Researcher: The target is a Chitinimonas protein, or possibly one domain of it, annotated as carrying a twin-arginine translocation (Tat) signal sequence.

Target sequence: MRGPNPSRRRLLKQGVLLGVAAAGGPALAGELRLADLPAARAAIRQLQARSTLQSSAGMSPYRTLVHCAQSIEYSLSGYPQLKPRWFRASLGRSAAQYFLWRGAMQHDLDAPLPGAPAIAPDGALSEAFARLHRALDAFEQAAAHGRPLAEHFAYGPLPADQYARLHAYHLAEHLGSLGLA

Starting binder, a 68-residue minibinder with two helices: QSESEERRERVEEARAFLADFIEQLEAVKEELERDDDDYSPEEKEFILSFAYELRDEMYDDLKKELSQ

Structure prediction before any mutation:
């Protein structure tokens, strides 16, 4: 018996909770798009020039910036935990290819990276920005020299150009939550 | 290439992503039904919820392209 689309109906409700600010969350977080890492760098500098930052998501601005830096650092050194290989070779790979086609991604802004150490609730924003710039510098240097990159925890192996674009899309989501969206 | 042809191409690409993903979703359901206890019930629910949410995003994008 082919049932009706109960998972579709449930996912439509979940989609409203995840992708739209209908639940009182920030509608602006999903509207920022950054095509590449140079665009992401410009966005980071715009935020860095502000005297204060506020987040429309659950993570503080400090946690958001450190989380972004961690994601890029682990693309070089290896993520602490990987999703299963079959997931990375199927659903994860498909999600990455879909986001690359779409030019943007959508994810839970408050989810930590699997297995990553907890991030302090507060800290110096100037240090978090410096760390993020250093992570981007290291990634771009590794890509430019053809150094191997670590498998992404969800998407599996990625060519450097796709990895860079997915980093930009991930940054767009988080930087949008800090006031650019 | 004209704007109408570009929109048609994006619609067909969005359709292809959705169709291919639906096939993967069936394979995922079979993988999670295996009786080897590799996954907790919570992990199985997360994986299926992720897959259904992504399918619905693909469908919503297709609807948006068709309505323009």
């Amino acid at each position: 018996m082919r049932g009706p689309n109960p998972s579709r109906r449930r996912l439509l409700k979940q989609g409203v909770l995840l992708g739209v600010a209908a639940a009182g969350g920030p509608a602006l977080a999903g509207e920022l798009r950054l095509a590449d890492l140079p665009a992401a760098r410009a966005a980071i500098r715009q935020l860095q020039a502000r005297s204060t930052l506020q987040s429309s998501a659950g993570m503080s601005p400090y946690r958001t910036l450190v989380h972004c830096a961690q994601s890029i650092e682990y693309s070089l050194s290896g993520y602490p935990q990987l999703k299963p290989r079959w997931f990375r070779a199927s659903l994860g790979r498909s999600a990455a290819q879909y986001f690359l086609w779409r030019g943007a991604m959508q994810h839970d802004l408050d989810a930590p990276l699997p297995g990553a150490p907890a991030i302090a609730p507060d800290g110096a924003l100037s240090e978090a920005f410096a760390r993020l710039h250093r992570a981007l510098d290291a990634f771009e240097q590794a890509a430019a020299h053809g150094r191997p990159l670590a498998e992404h925890f969800a998407y599996g192996p990625l060519p450097a150009d796709q990895y860079a674009r997915l980093h930009a899309y991930h940054l767009a989501e988080h930087l949008g939550s800090l006031g650019l969206a | 290439q004209s704007e109408s042809e570009e929109r048609r191409e994006r619609v067909e690409e969005a359709r292809a992503f959705l169709a291919d993903f639906i096939e993967q979703l069936e394979a995922v359901k079979e993988e999670l039904e295996r009786d080897d206890d590799d996954y907790s019930p919570e992990e199985k629910e997360f994986i299926l919820s992720f897959a259904y949410e992504l399918r619905d995003e693909m469908y919503d994008d297709l609807k948006k392209e068709l309505s323009q």

Where is the site?

Modeller: Mainly along the target's helical stretch from Trp86 to Arg102, with nearby loop residues such as Lys83 and Gln106. Every structure and outcome here is computed, with nothing measured in a lab.

Researcher: Would the Tyr39→Phe variant bind less well than the starting design?

Modeller: Yes, less well, the prediction says. Tyr39, in the binder's loop, packs against the target's Trp86 and hydrogen-bonds to it. Phe keeps the packing but loses the bond, and the pose shifts. The hydroxyl probably helps position the loop, so Tyr stays.

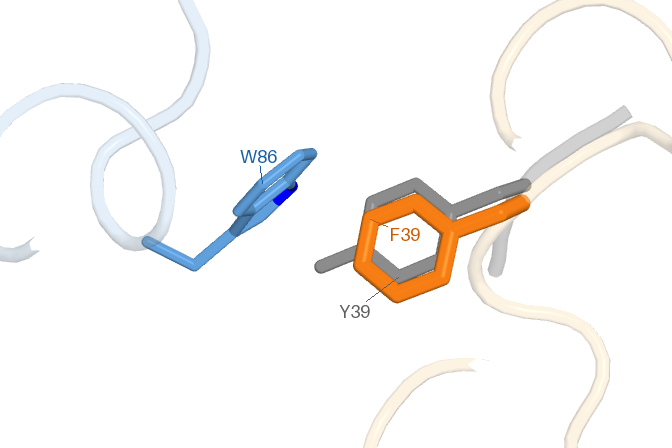
Tyr39→Phe beside the target's Trp86, with the old side chain gray, the new one orange and target residues blue. Only one of the repeated predictions is pictured each time, with dashes for its possible hydrogen bonds; the description keeps to bonds found in a majority of the models.

Researcher: Does Leu54→Val reduce the binder's hold?

Modeller: No, the predicted hold becomes firmer. In the second helix, Leu54 touches the target's Ala95, Tyr98 and Phe99, while Val reaches only Ala95. The binder resettles, and its Gln24 gains a hydrogen bond to the backbone of the target's Leu91. The smaller side chain may allow better seating. This variant becomes the baseline.

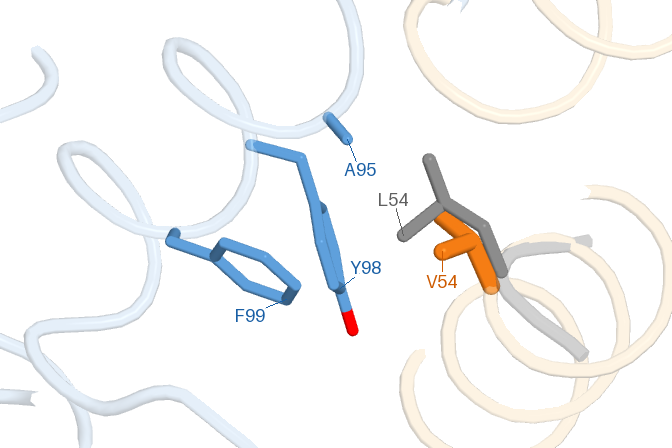
Leu54→Val with the target's Ala95, Tyr98 and Phe99.

Researcher: With Lys64→Glu/Leu66→Arg, is binding tightened or loosened?

Modeller: Seemingly neither, as modelled. Both lie near the end of the second helix. Lys64 only grazes the target's Leu28, and Glu64, Leu66 and Arg66 make no lasting contact. The pose moves, but the baseline stands.

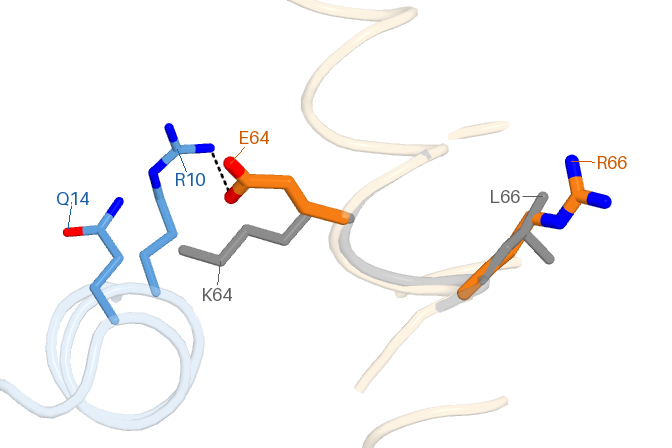
Lys64→Glu/Leu66→Arg with the target's Arg10 and Gln14.

Researcher: Would Leu32→Lys/Met58→Leu bind less well than the baseline?

Modeller: Yes, far less well in the prediction. Leu32, in the first helix, rests on the target's Trp86, and Lys gives that up. Leu58, in the second, still meets the target's Tyr98, as Met does. The binder shifts, losing Tyr39's hydrogen bond and the packing of Val28 on the target's Leu91 and Phe46 on its Lys83. This pair alone cannot show which change is responsible, and neither is kept.

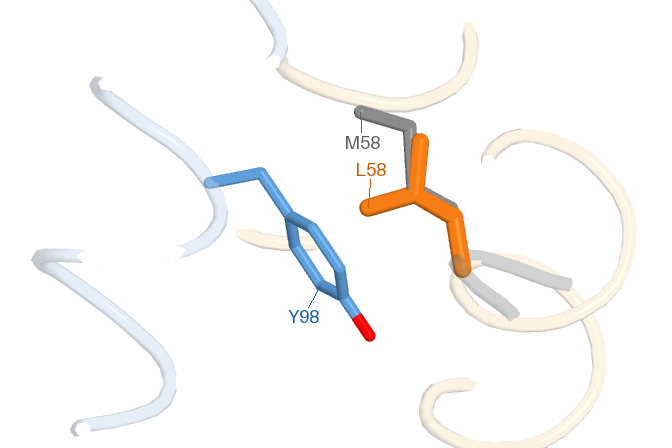
Met58→Leu beside the target's Tyr98.

Researcher: Does Glu13→Arg weaken the hold?

Modeller: No, the computed hold is about the same. Glu13, in the first helix, packs on the target's Trp101 and hydrogen-bonds to it. Arg keeps only the packing, in a shifted pose, so that bond appears dispensable. Glu stays.

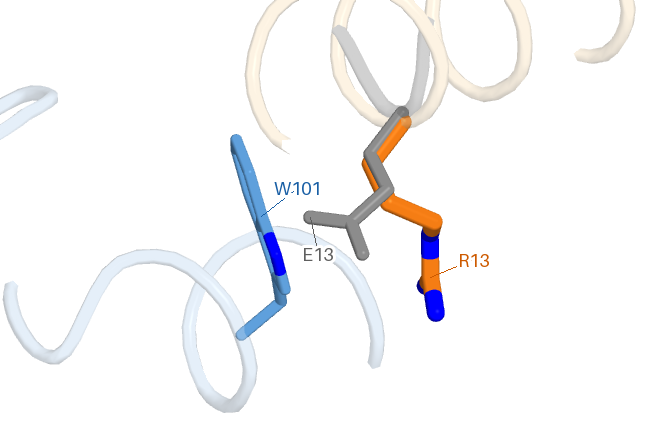
Glu13→Arg beside the target's Trp101.

Researcher: Does Phe46→Asp tighten or loosen binding?

Modeller: Neither, by the look of the prediction. Phe46, in the second helix, lies against the target's Lys83, and Asp forms a salt bridge with it as the pose adjusts. Lysine has a greasy stem and a charged tip, so one interaction plausibly replaces the other. The baseline keeps Phe.

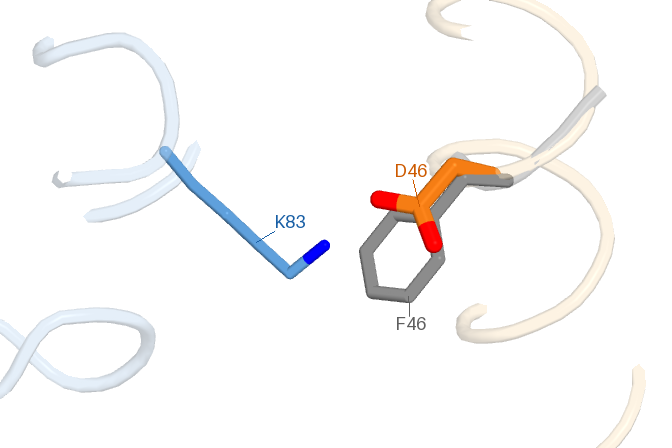
Phe46→Asp beside the target's Lys83.

Researcher: Would Phe50→Ile bind less well?

Modeller: Yes, it is expected to. One turn further along, Phe50 packs against the target's Phe87 and Ala95, whereas Ile touches Lys83 instead. The binder moves, losing Gln24's backbone bond and Phe46's packing. Ile is hydrophobic too, but probably lacks the ring's reach and flat face. Phe stays.

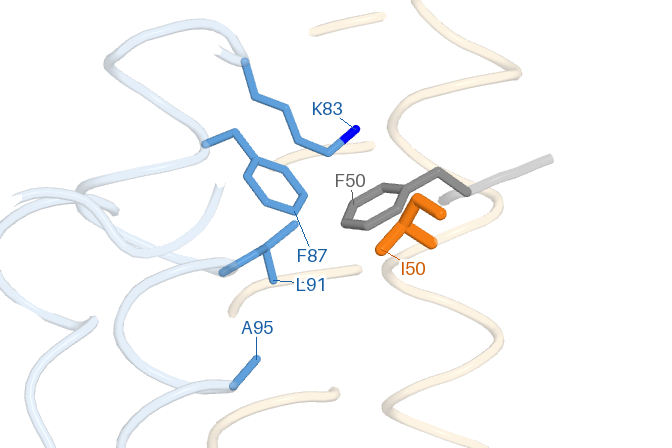
Phe50→Ile with the target's Lys83, Phe87, Leu91 and Ala95.

Researcher: Does Glu23→Asp reduce the hold?

Modeller: No, the modelled hold is essentially unaffected. This first-helix position keeps its charge and has no steady contact with the target either way. The baseline is unchanged.

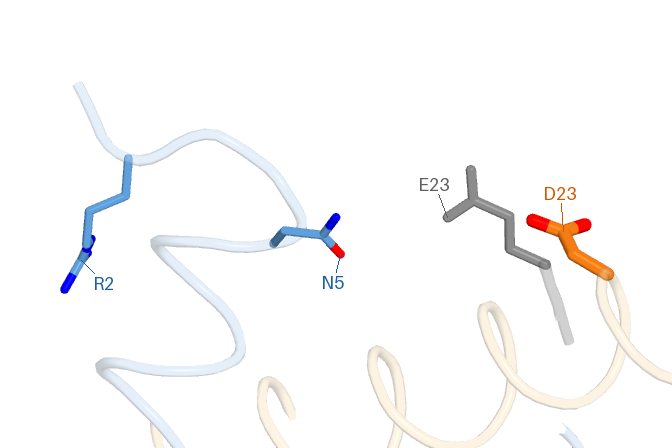
Glu23→Asp with the target's Arg2 and Asn5.

Researcher: With Met58→Leu alone, is binding tightened or loosened?

Modeller: Greatly loosened, according to the prediction. Met58 packs on the target's Tyr98, but with Leu no reliable pose emerges. This change could therefore account for the earlier pair's loss by itself. Methionine's flexible, unbranched chain may fit where a branched one cannot, so it stays.

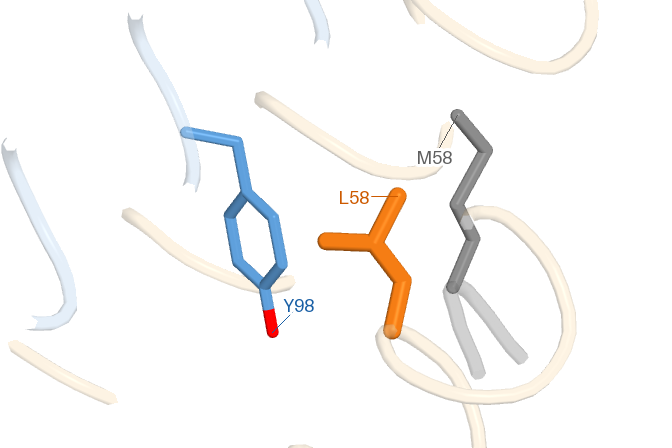
Met58→Leu with the target's Tyr98.

Researcher: Would Met58→Val bind less well than the baseline?

Modeller: Yes, the predicted drop is large. Val still touches the target's Tyr98, but the binder sits differently. Its Phe17 leaves Gln97 and Trp101 for Leu18 and Ser94, its Asp20 picks up Val16, and its Glu57 stops packing on Tyr98. Merely touching that tyrosine seems insufficient, and Met remains.

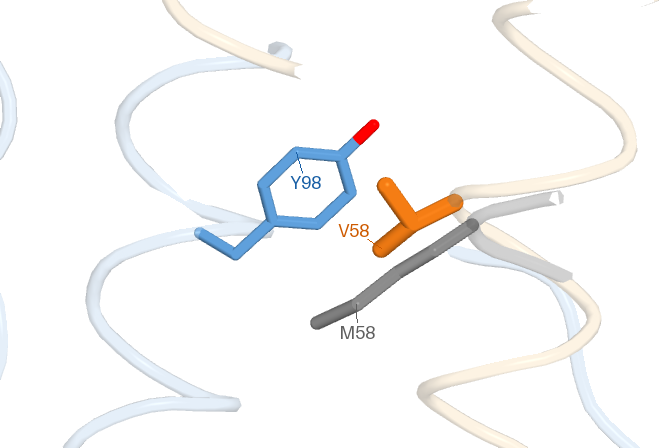
Met58→Val beside the target's Tyr98.

Researcher: Does Gln24→Ala lessen the hold?

Modeller: Yes, the computed hold is reduced. From the first helix, Gln24 packs on the target's Ser90 and hydrogen-bonds to Ser94 and the Leu91 backbone. Ala only brushes them. In the altered pose, the binder's Ala51 gains contact with Leu91, but Phe50 and Val54 leave Ala95, and Phe46 leaves Lys83. The amide likely helps align the binder, so Gln stays.

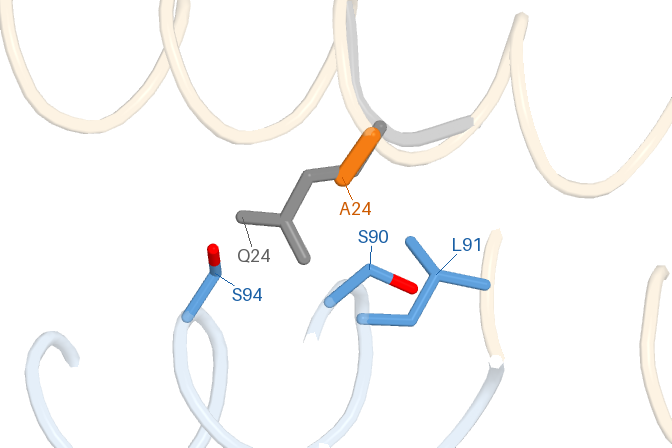
Gln24→Ala with the target's Ser90, Leu91 and Ser94.

Researcher: With Glu13→Tyr/Glu23→Pro, is binding tighter or looser?

Modeller: Much looser, as modelled. Tyr13 packs on the target's Trp101 without Glu's hydrogen bond, Pro23 makes no lasting contact, and the pose shifts. Arg13 lost the same bond harmlessly, so the contacts explain little. Proline may disrupt the first helix, though its effect isn't isolated. Both changes are dropped.

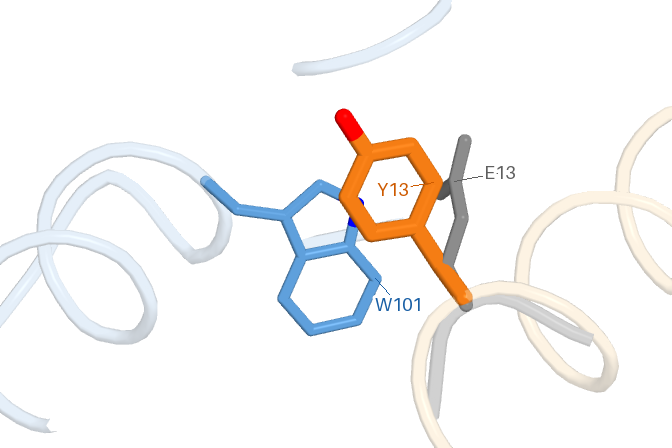
Glu13→Tyr beside the target's Trp101.

Researcher: Would Phe17→Asp/Val54→Ile bind less well?

Modeller: Yes, far less well is the prediction, with no dependable pose. In the baseline, first-helix Phe17 packs against the target's Leu11, Gln97, Tyr98 and Trp101, and Val54 against Ala95. Asp would bring a charge into an aromatic patch, while Ile adds bulk where less was favored. Either could contribute, and neither is kept.

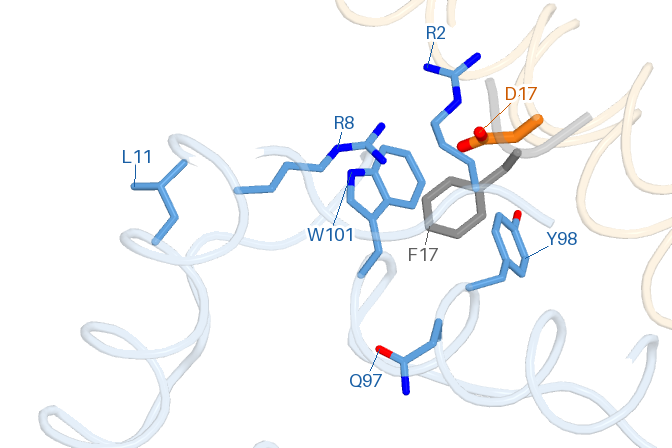
Phe17→Asp with the target's Arg2, Arg8, Leu11, Gln97, Tyr98 and Trp101.

Researcher: Does Phe46→Met/Ala51→Lys reduce the hold?

Modeller: Yes, the predicted hold falls sharply, and the binder's placement becomes uncertain. Beforehand, Phe46 rests on the target's Lys83, and second-helix Ala51 just grazes Leu91. Since position 46 tolerates Asp, a long, charged Lys beside Leu91 is the likelier cause, but that is an inference. The baseline stands.

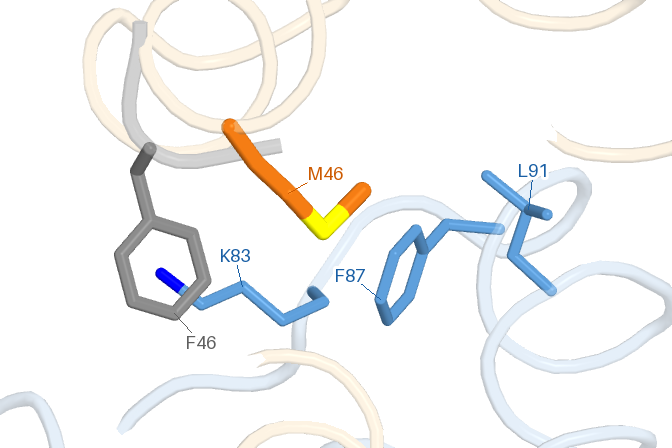
Phe46→Met with the target's Lys83, Phe87 and Leu91.

Researcher: With Glu57→Gln, is binding tightened or loosened?

Modeller: Tightened, going by the prediction. In the second helix, Gln keeps Glu's backbone hydrogen bond with the target's Tyr98 and its packing on Arg102 and Gln106. It loses the packing on Tyr98 and the salt bridge to Arg102, so the contacts don't explain the gain. This becomes the baseline.

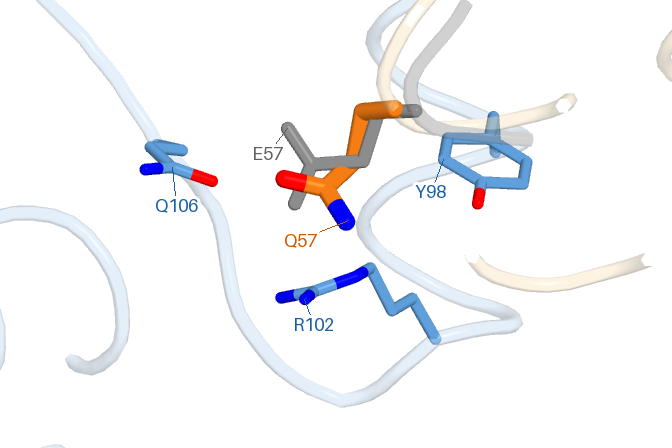
Glu57→Gln with the target's Tyr98, Arg102 and Gln106.

Researcher: Would Glu12→Asp/Val28→Ala bind less well than that baseline?

Modeller: No, it is predicted to bind better. Both are in the first helix, where position 12 has no steady target contact before or after. Val28 touches the target's Trp86 and Leu91, and Ala only Trp86. The binder resettles, adding packing of its Glu31 on Trp86, Phe46 on Phe153 and Ile47 on Pro84. The smaller Ala may permit this, although neither change appears alone. Both are kept.

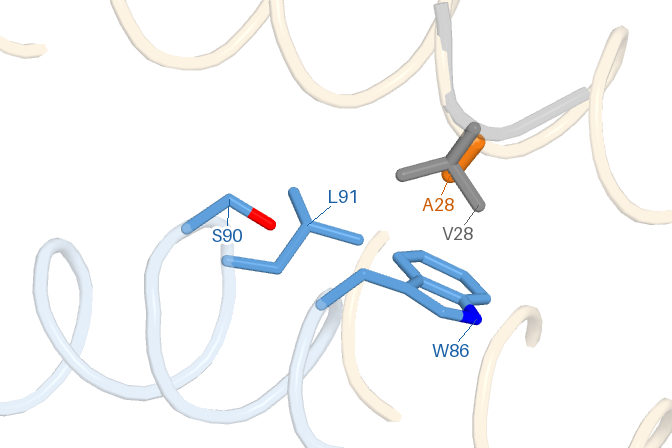
Val28→Ala with the target's Trp86, Ser90 and Leu91.

Researcher: Which design is best overall?

Modeller: The one carrying Glu12→Asp/Val28→Ala/Leu54→Val/Glu57→Gln. Its interface is modelled confidently, and it is predicted to bind far better than the start.

Final sequence: QSESEERRERVDEARAFLADFIEQLEAAKEELERDDDDYSPEEKEFILSFAYEVRDQMYDDLKKELSQ

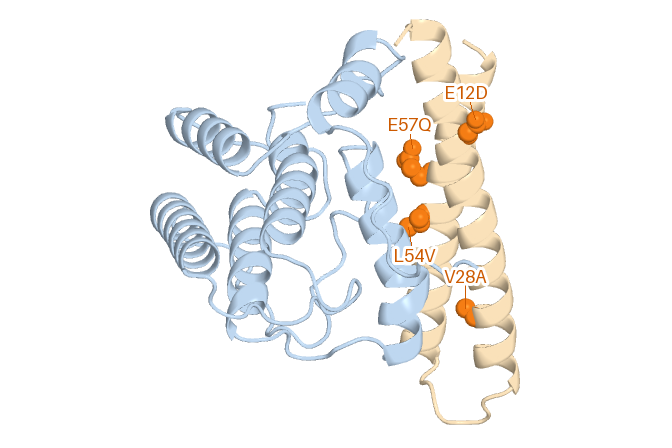
The whole final complex, with the target pale blue, the binder pale orange and side chains that differ from the start as orange spheres.

Researcher: What does this target want from a binder?

Modeller: The predictions favor Met58 against the target's Tyr98, an aromatic Phe50 against Phe87 and Ala95, and hydrogen bonds from Gln24 to Ser94 and Tyr39 to Trp86. The best design also keeps Phe17 against Tyr98 and Trp101, and Asp61 paired with Arg102, though neither is varied alone.

They prefer Val to Leu at binder position 54, neutral Gln to Glu at 57, and probably a small residue at 28. Position 13 tolerates Arg, and 46 tolerates Asp. They argue against branched residues at 58 and, more tentatively, against charge at 17, Lys at 51 and proline within the first helix.